Engineer: A tyrosine on a target helix has leucines from two nanobody loops resting against it. What are we looking at?

Analyst: The ANTAR domain-containing protein of Paeniglutamicibacter sulfureus, possibly just one domain of it, with a designed nanobody. All structures and binding effects here are computed, not measured, and may be mistaken.

Engineer: The target sequence is MREALASRDVIGQAKGILVERYKLTAAEAFTLLAQASSRSNIKLVNVAGHLANTGNFPSPEPSSASV

The starting nanobody, numbered sequentially rather than by an antibody scheme, is QVQLVESGGGLVQAGGSLRLSCAASGRIDSHYMMGWFRQAPGKEREIVGAILLINGRTYYADSVRGRVTISRDYAQNTVYLQMNSLKPEDTAVYYCAAQDLLELSGEVDEKYFDYWGQGTQVTVSS

Predicted starting complex, target first:
Amino acid sequence: MREALASRDVIGQAKGILVERYKLTAAEAFTLLAQASSRSNIKLVNVAGHLANTGNFPSPEPSSASV
Amino acid sequence: QVQLVESGGGLVQAGGSLRLSCAASGRIDSHYMMGWFRQAPGKEREIVGAILLINGRTYYADSVRGRVTISRDYAQNTVYLQMNSLKPEDTAVYYCAAQDLLELSGEVDEKYFDYWGQGTQVTVSS
């Protein structure tokens, strides 16, 4: 119960960021999250968490010194 | 990666109309924002307008509001800029640009657009 509510809360936060940033509906914001999740192979809740914490979608490539 | 090619530029008399096209090669899915920019001689490049492909929402700069319309053709992977009531001040090179919203947290600002066409000249004679 607590974990499911926490996951829904972070997804809601991420949707809110996209709604404000791009003036989307909540459904459209969810579509962007889902596309980012699908493209990166990162679970939706983790994409949402990354967006909420950093303001950006996660990179599909490792960000460490992979020059 | 996205390659953009503008077309439809040319010479037109003041008061006339012109439609510019931006053909994209490669993938421009619903998560792209497409923009039109212009640069007149001796001036900085400026936004003309933008369109969110996810929902078709458009933005227009105040200098062109009411005179331009941005639209898209899903089937041909093409975005258009319809310009009406053209003025000599609209003379510029017009650029099509794109940003992938999944890679950038960008706004309608040229620094967030990663993909640019070579531009098409529009000349409005008085």
């Amino acid at each position: 119960m607590r974990e499911a509510l926490a996951s829904r809360d972070v997804i809601g936060q991420a949707k809110g960021i996209l709604v404000e940033r791009y003036k989307l509906t909540a459904a459209e914001a969810f579509t962007l999250l889902a596309q980012a999740s699908s493209r990166s192979n990162i679970k939706l809740v983790n994409v949402a968490g990354h967006l909420a914490n950093t303001g950006n979608f996660p990179s599909p490539e490792p960000s460490s010194a992979s020059v | 990666q996205v390659q953009l090619v503008e077309s439809g530029g040319g010479l037109v008399q003041a008061g006339g109309s012109l439609r510019l096209s931006c053909a994209a090669s490669g993938r421009i899915d619903s998560h792209y924002m497409m923009g039109w920019f212009r640069q007149a001689p001796g001036k900085e490049r400026e936004i003309v307008g933008a369109i969110l492909l996810i929902n078709g929402r458009t933005y227009y700069a105040d200098s062109v509001r009411g005179r331009v319309t941005i639209s898209r053709d899903y089937a041909q992977n093409t975005v258009y800029l319809q310009m009406n009531s053209l003025k000599p001040e609209d003379t510029a090179v017009y650029y099509c640009a794109a940003q992938d919203l999944l890679e950038l947290s960008g706004e309608v600002d040229e620094k967030y657009f990663d993909y640019w066409g070579q531009g098409t000249q529009v000349t409005v004679s008085s």

Analyst: That tyrosine is the target's Y22, contacted by binder L52 in CDR2 and L101 in CDR3. Nearby, binder D100 and E103 form salt bridges with target R39. Each step makes substitutions in the incumbent, the best design so far, and is compared with it.

Engineer: Take L104S/E107G in CDR3. L104 only grazes target Y22, and E107 has no lasting contact.

Analyst: The calculation favors the pair, which becomes the incumbent. S104 brushes target N56 and F57, G107 makes no steady contact, and binder H31 loses its packing on target Q35. These contacts don't explain the gain.

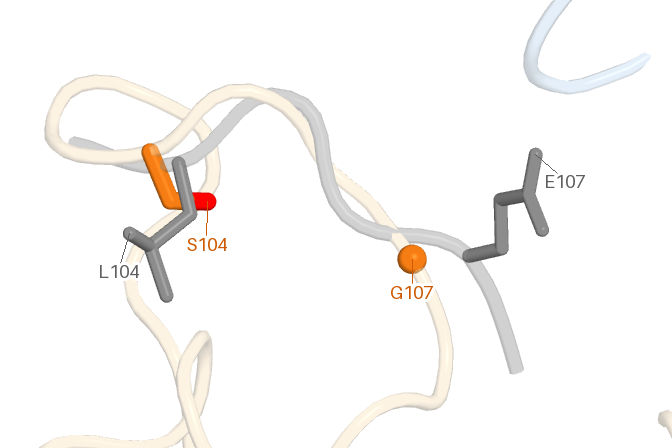
L104S/E107G, with old side chains gray and new ones orange; target residues, blue in the close-ups, are too distant to appear here. Throughout, dashed lines are the polar contacts of just the one model drawn; a bond that most other predictions lack is treated as absent in the text.

Engineer: What about S105Q? This CDR3 serine hydrogen-bonds through its backbone to target R21.

Analyst: It is neither favored nor disfavored, so the incumbent stays. Q105 lies against target N56, perhaps just trading one modest contact for another.

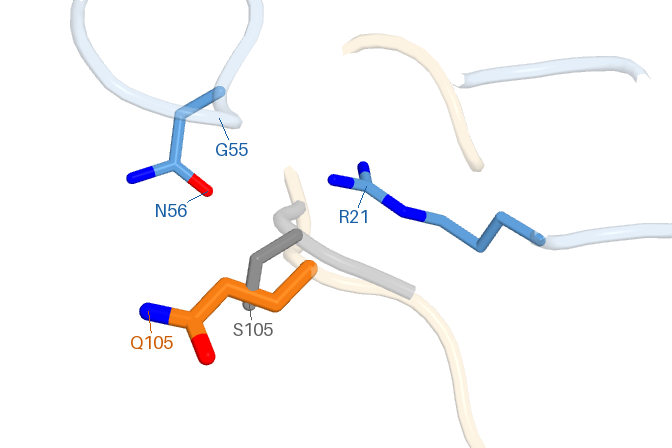
S105Q with target R21, G55 and N56.

Engineer: And L52F/G106K? L52 rests on target Y22, which G106 in CDR3 scarcely reaches.

Analyst: That pair is disfavored, with no reliable pose to inspect. Both substitutions add bulk near the tyrosine, so crowding is plausible, but either could be responsible.

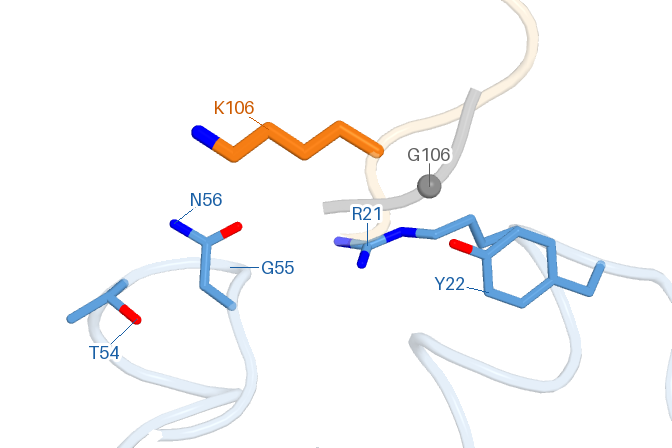
G106K with target R21, Y22, T54, G55 and N56.

Engineer: N55H/S105W changes a CDR2 asparagine lying against target E28, along with the serine bonded to target R21.

Analyst: The calculation disfavors it and cannot place the nanobody confidently. The rings may be awkward fits where small polar residues sat, though their effects can't be separated.

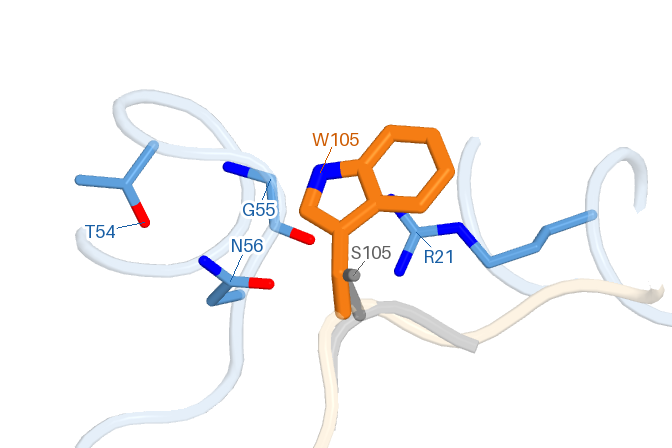
S105W with target R21, T54, G55 and N56.

Engineer: L52R/L101T replaces both leucines that lean on target Y22. How does it fare?

Analyst: It is strongly disfavored, and no dependable pose emerges. Leucine offers an aromatic ring a broad nonpolar surface. Bringing in a charge and a shorter, polar side chain probably spoils that cover.

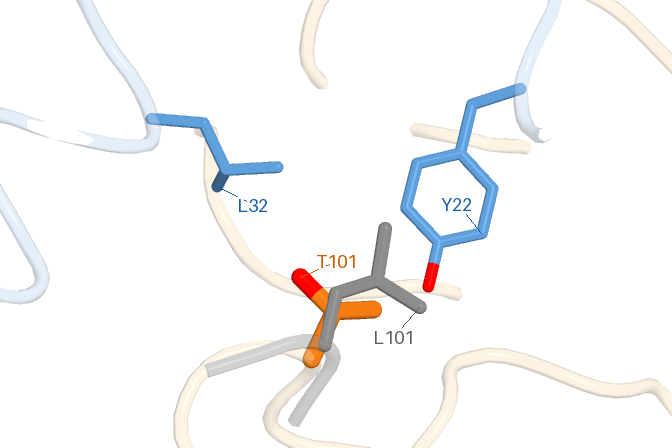
L101T with target Y22 and L32.

Engineer: Consider D100E/S105I. D100 pairs with target R39, and S105 has its backbone bond to target R21.

Analyst: The calculation comes down heavily against it, leaving the binding mode uncertain. Glutamate keeps the charge but reaches farther, while isoleucine branches right beside the backbone. Either might disturb CDR3.

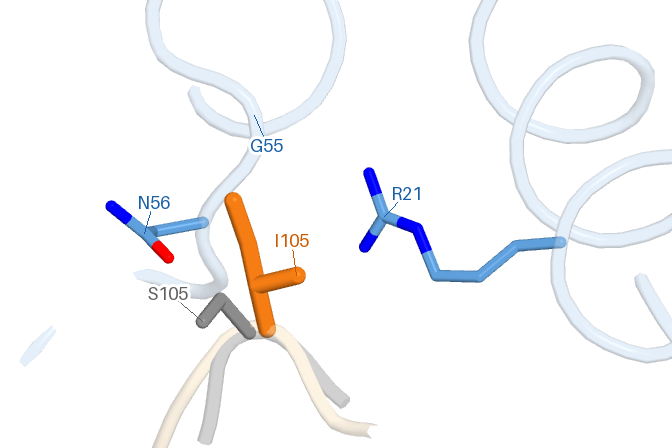
S105I with target R21, G55 and N56.

Engineer: L52F/I54H is all CDR2. L52 touches target Y22, and I54 sits on target E28 and L32.

Analyst: This is strongly disfavored, without a trustworthy pose. Flat rings may not fit where branched aliphatic side chains did. L52F has now been in two losing pairs, but never alone.

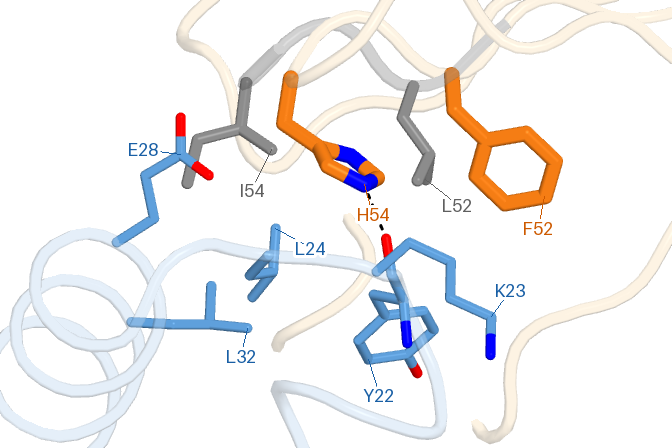
L52F/I54H with target Y22, K23, L24, E28 and L32.

Engineer: What does I54F do by itself, starting from those contacts with target E28 and L32?

Analyst: The calculation disfavors it. F54 meets target E28 and T31 but leaves L32. Binder Y59 gains target K23 and binder L101 gains target L32, yet binder L52 comes off Y22. The larger ring seems to shift the interface, so being hydrophobic is apparently not enough here.

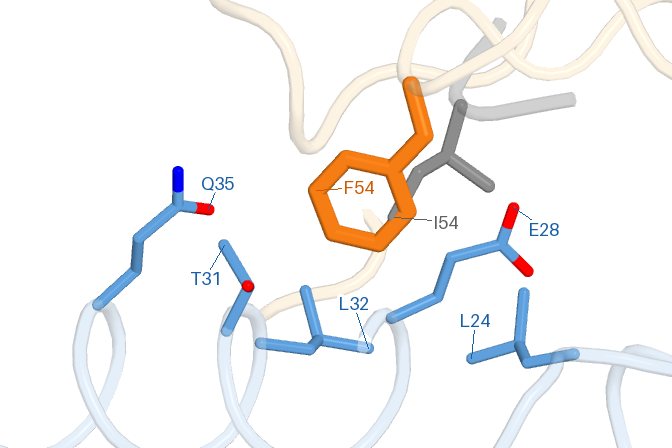
I54F with target L24, E28, T31, L32 and Q35.

Engineer: Now L102D/S105P. L102 in CDR3 nestles among target L32, Q35, A36 and F57, and S105 bonds to target R21.

Analyst: It is disfavored by a wide margin, and the pose is unresolved. Aspartate would put a charge in largely nonpolar surroundings, while proline constrains the loop and lacks a backbone NH. Both are plausible costs.

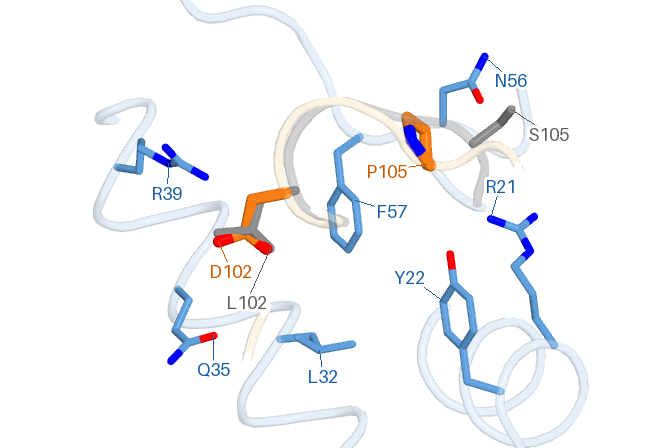
L102D/S105P, laid onto the earlier design's pose, with target R21, Y22, L32, Q35, R39, N56 and F57.

Engineer: How about L101Y/E103D? L101 contacts target Y22, and E103 forms a salt bridge with target R39.

Analyst: The calculation strongly disfavors them and settles on no convincing pose. Tyrosine may be too bulky, or the shorter acid may struggle to reach the arginine.

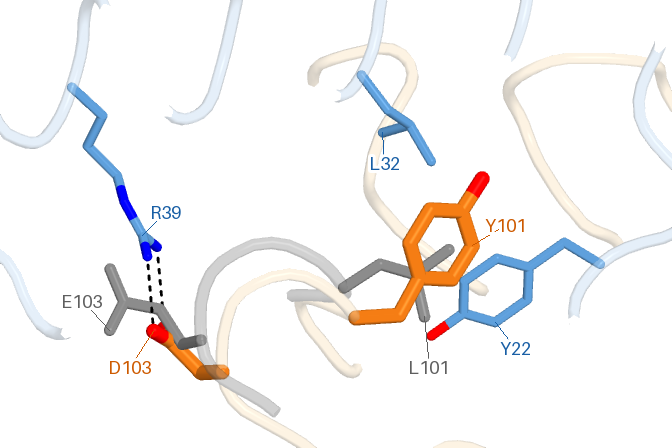
L101Y/E103D with target Y22, L32 and R39.

Engineer: D100W/S105L changes the other acid paired with target R39, plus the serine bonded to target R21.

Analyst: Together they are heavily disfavored, with no reliable placement. Tryptophan cannot make the salt bridge and needs much more room, which could explain it, but the pair gives no verdict on either substitution alone.

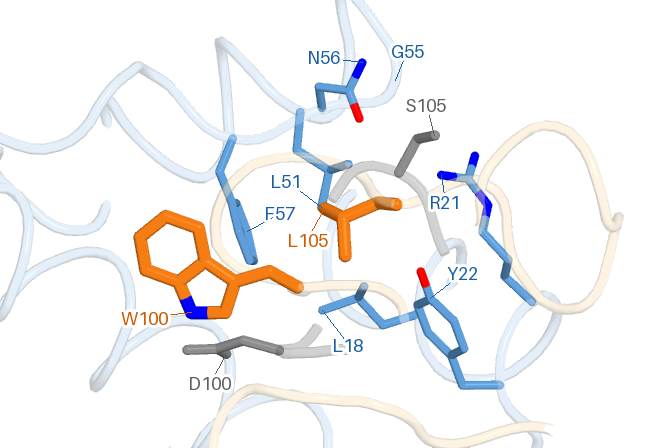
D100W/S105L with target L18, R21, Y22, L51, G55, N56 and F57.

Engineer: Take I54L/N55F. Both old residues touch target E28, and I54 also touches target L32.

Analyst: The calculation disfavors this step. L54 moves to target Q35, while F55 spreads over target L24, E28 and T31. Leaving L32 may cost more than the ring supplies, and phenylalanine cannot hydrogen-bond to E28 as asparagine can.

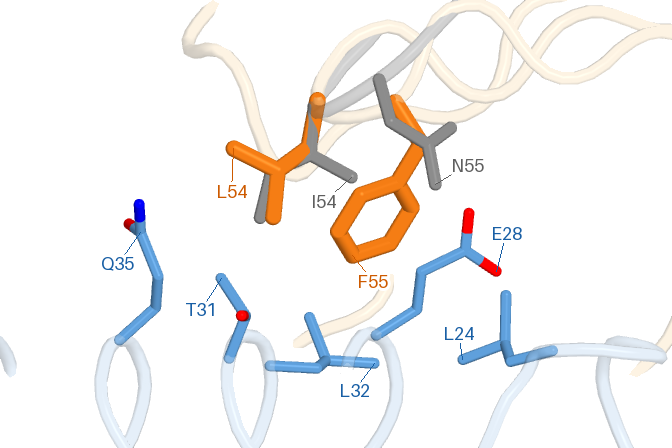
I54L/N55F, with the old binder laid onto the new pose, beside target L24, E28, T31, L32 and Q35.

Engineer: And S104D/S105N? S104 skims target N56 and F57, while S105 has its bond to target R21.

Analyst: The calculation shows no real preference, so the incumbent remains. D104 has no steady partner. N105 lies against target R21 and N56, hydrogen-bonding to both and to the backbone of G55. Such bonds may do little more than replace those with water.

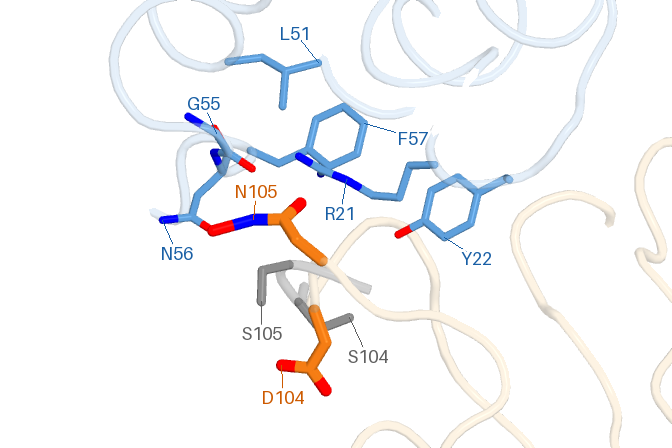
S104D/S105N with target R21, Y22, L51, G55, N56 and F57.

Engineer: What of S30N/D109E? S30 in CDR1 only just reaches target Q35, and D109 in CDR3 has no stable contact.

Analyst: This pair is favored and becomes the incumbent. N30 hydrogen-bonds to target Q35, and binder H31 packs there again, while E109 still has no steady partner. The longer amide may secure CDR1, though its contribution isn't isolated.

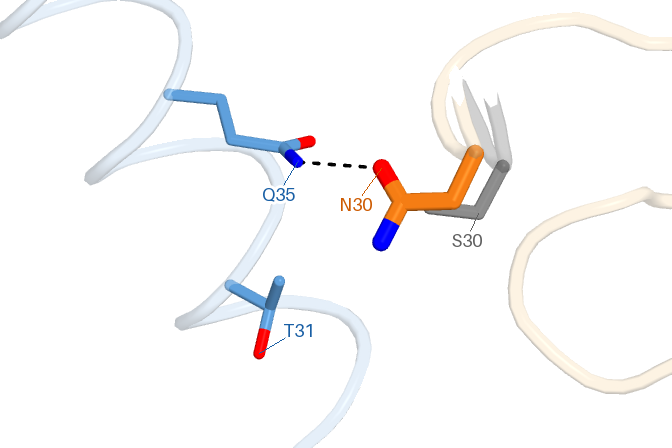
S30N with target T31 and Q35.

Engineer: Then S105L alone. In this incumbent, the serine has its backbone bond to target R21 and a hydrogen bond to target N56.

Analyst: The calculation favors it strongly, and it is carried forward. L105 settles among target L18, Y22, L51, N56 and F57, with its backbone bonding to R21, Y22 and N56. Binder L102 loses contact with target L32. Leucine appears to fill a hydrophobic pocket that the polar residues left unused. That points to D100W as the trouble in the earlier pair, although the incumbent has changed since.

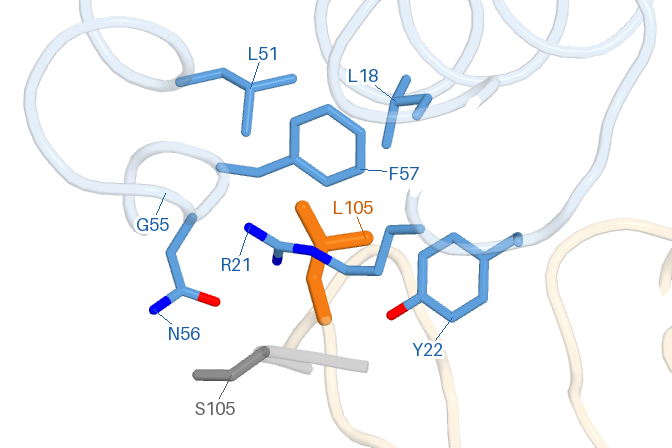
S105L with target L18, R21, Y22, L51, G55, N56 and F57.

Engineer: S104H/L105T changes that leucine in the pocket and its neighbor, which lightly touches target N56.

Analyst: It is sharply disfavored. The H104 backbone bonds to target Y22. T105 contacts target R21 and N56 and hydrogen-bonds to N56 and the G55 backbone, but no longer packs against L18, Y22, L51 or F57. Emptying the pocket is the likely cost, though histidine may contribute.

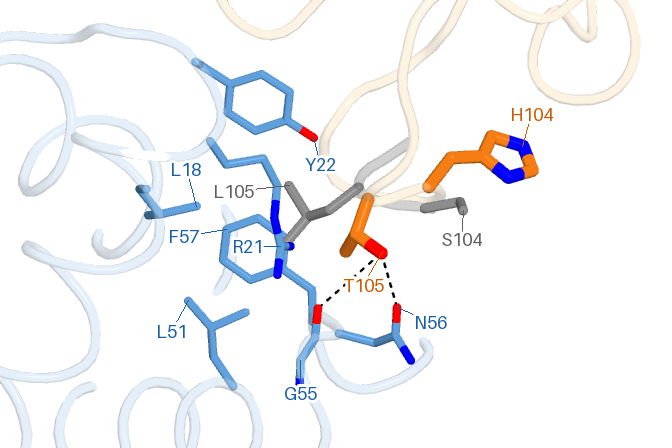
S104H/L105T with target L18, R21, Y22, L51, G55, N56 and F57.

Engineer: L52M/L101M swaps the original leucines on target Y22 for methionines. What happens?

Analyst: The calculation strongly disfavors the swap. Both still touch Y22, and M52 adds target L24. Binder L105 gains packing on target R21 but loses its backbone bond to Y22. Flexible methionines may hold the ring less precisely, although such similar contacts hardly explain so large a drop.

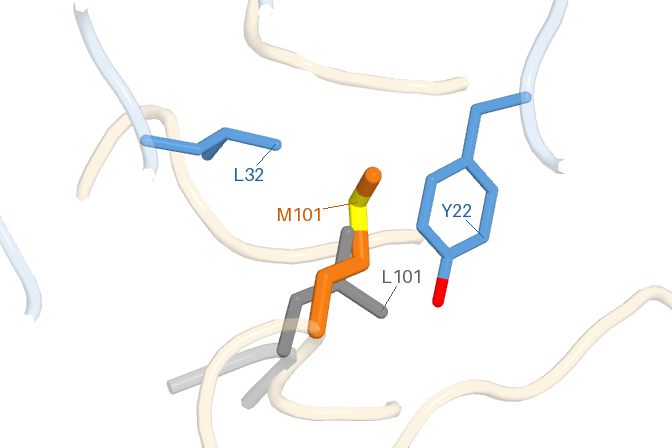
L101M with target Y22 and L32.

Engineer: And I54L/E103L? I54 now covers target E28, T31 and L32, and E103 pairs with target R39.

Analyst: These are disfavored. L54 contacts target L24 and E28 instead, L103 merely grazes target R39 and N56, and binder H31 slips off target Q35. The lost salt bridge and the altered helix packing could both matter.

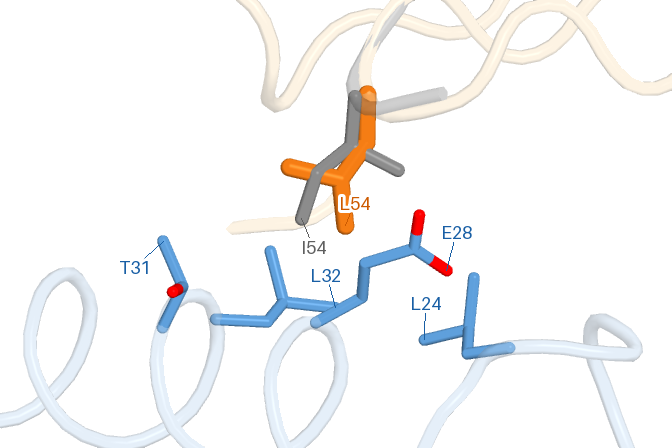
I54L with target L24, E28, T31 and L32.

Engineer: Which design comes out best overall?

Analyst: The one carrying S30N/L104S/S105L/E107G/D109E. The calculation strongly favors it over the start, with moderate confidence in the predicted interface.

Its sequence is QVQLVESGGGLVQAGGSLRLSCAASGRIDNHYMMGWFRQAPGKEREIVGAILLINGRTYYADSVRGRVTISRDYAQNTVYLQMNSLKPEDTAVYYCAAQDLLESLGGVEEKYFDYWGQGTQVTVSS

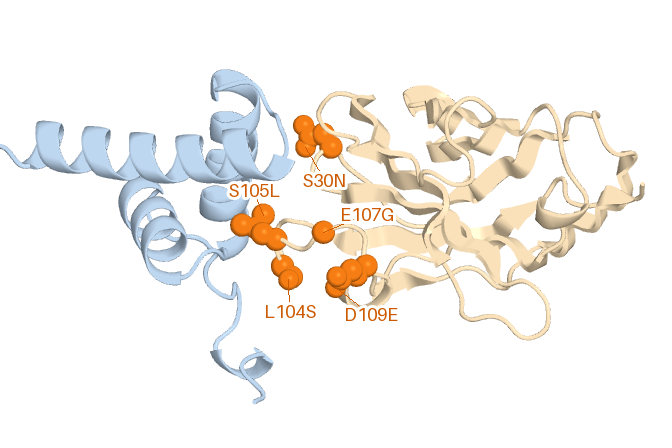
The final complex, with the target pale blue, the binder pale orange and side chains that differ from the start as orange spheres.

Engineer: So what does this target want from a binder?

Analyst: The predictions favor nonpolar cover around target Y22. The clearest gain is leucine at binder 105, in the pocket Y22 forms with L18, L51 and F57. Binder L52 and L101 also rest on the tyrosine, joined by M33 and by hydrogen bonds from Y59 and the G106 backbone. Isoleucine suits binder 54, against target E28, T31 and L32, and leucine suits binder 102, against target Q35, A36, R39 and F57.

Around that core, the favored design keeps binder D100 and E103 paired with target R39, and uses binder N30 and N55 to hydrogen-bond to target Q35 and E28.

The predictions argue against rings at binder 52 and 54, polar replacements for the core leucines, and changing either acid. Even similar residues, such as methionine for leucine, fare poorly. Most of that evidence comes from paired substitutions, so the warnings about individual positions remain tentative.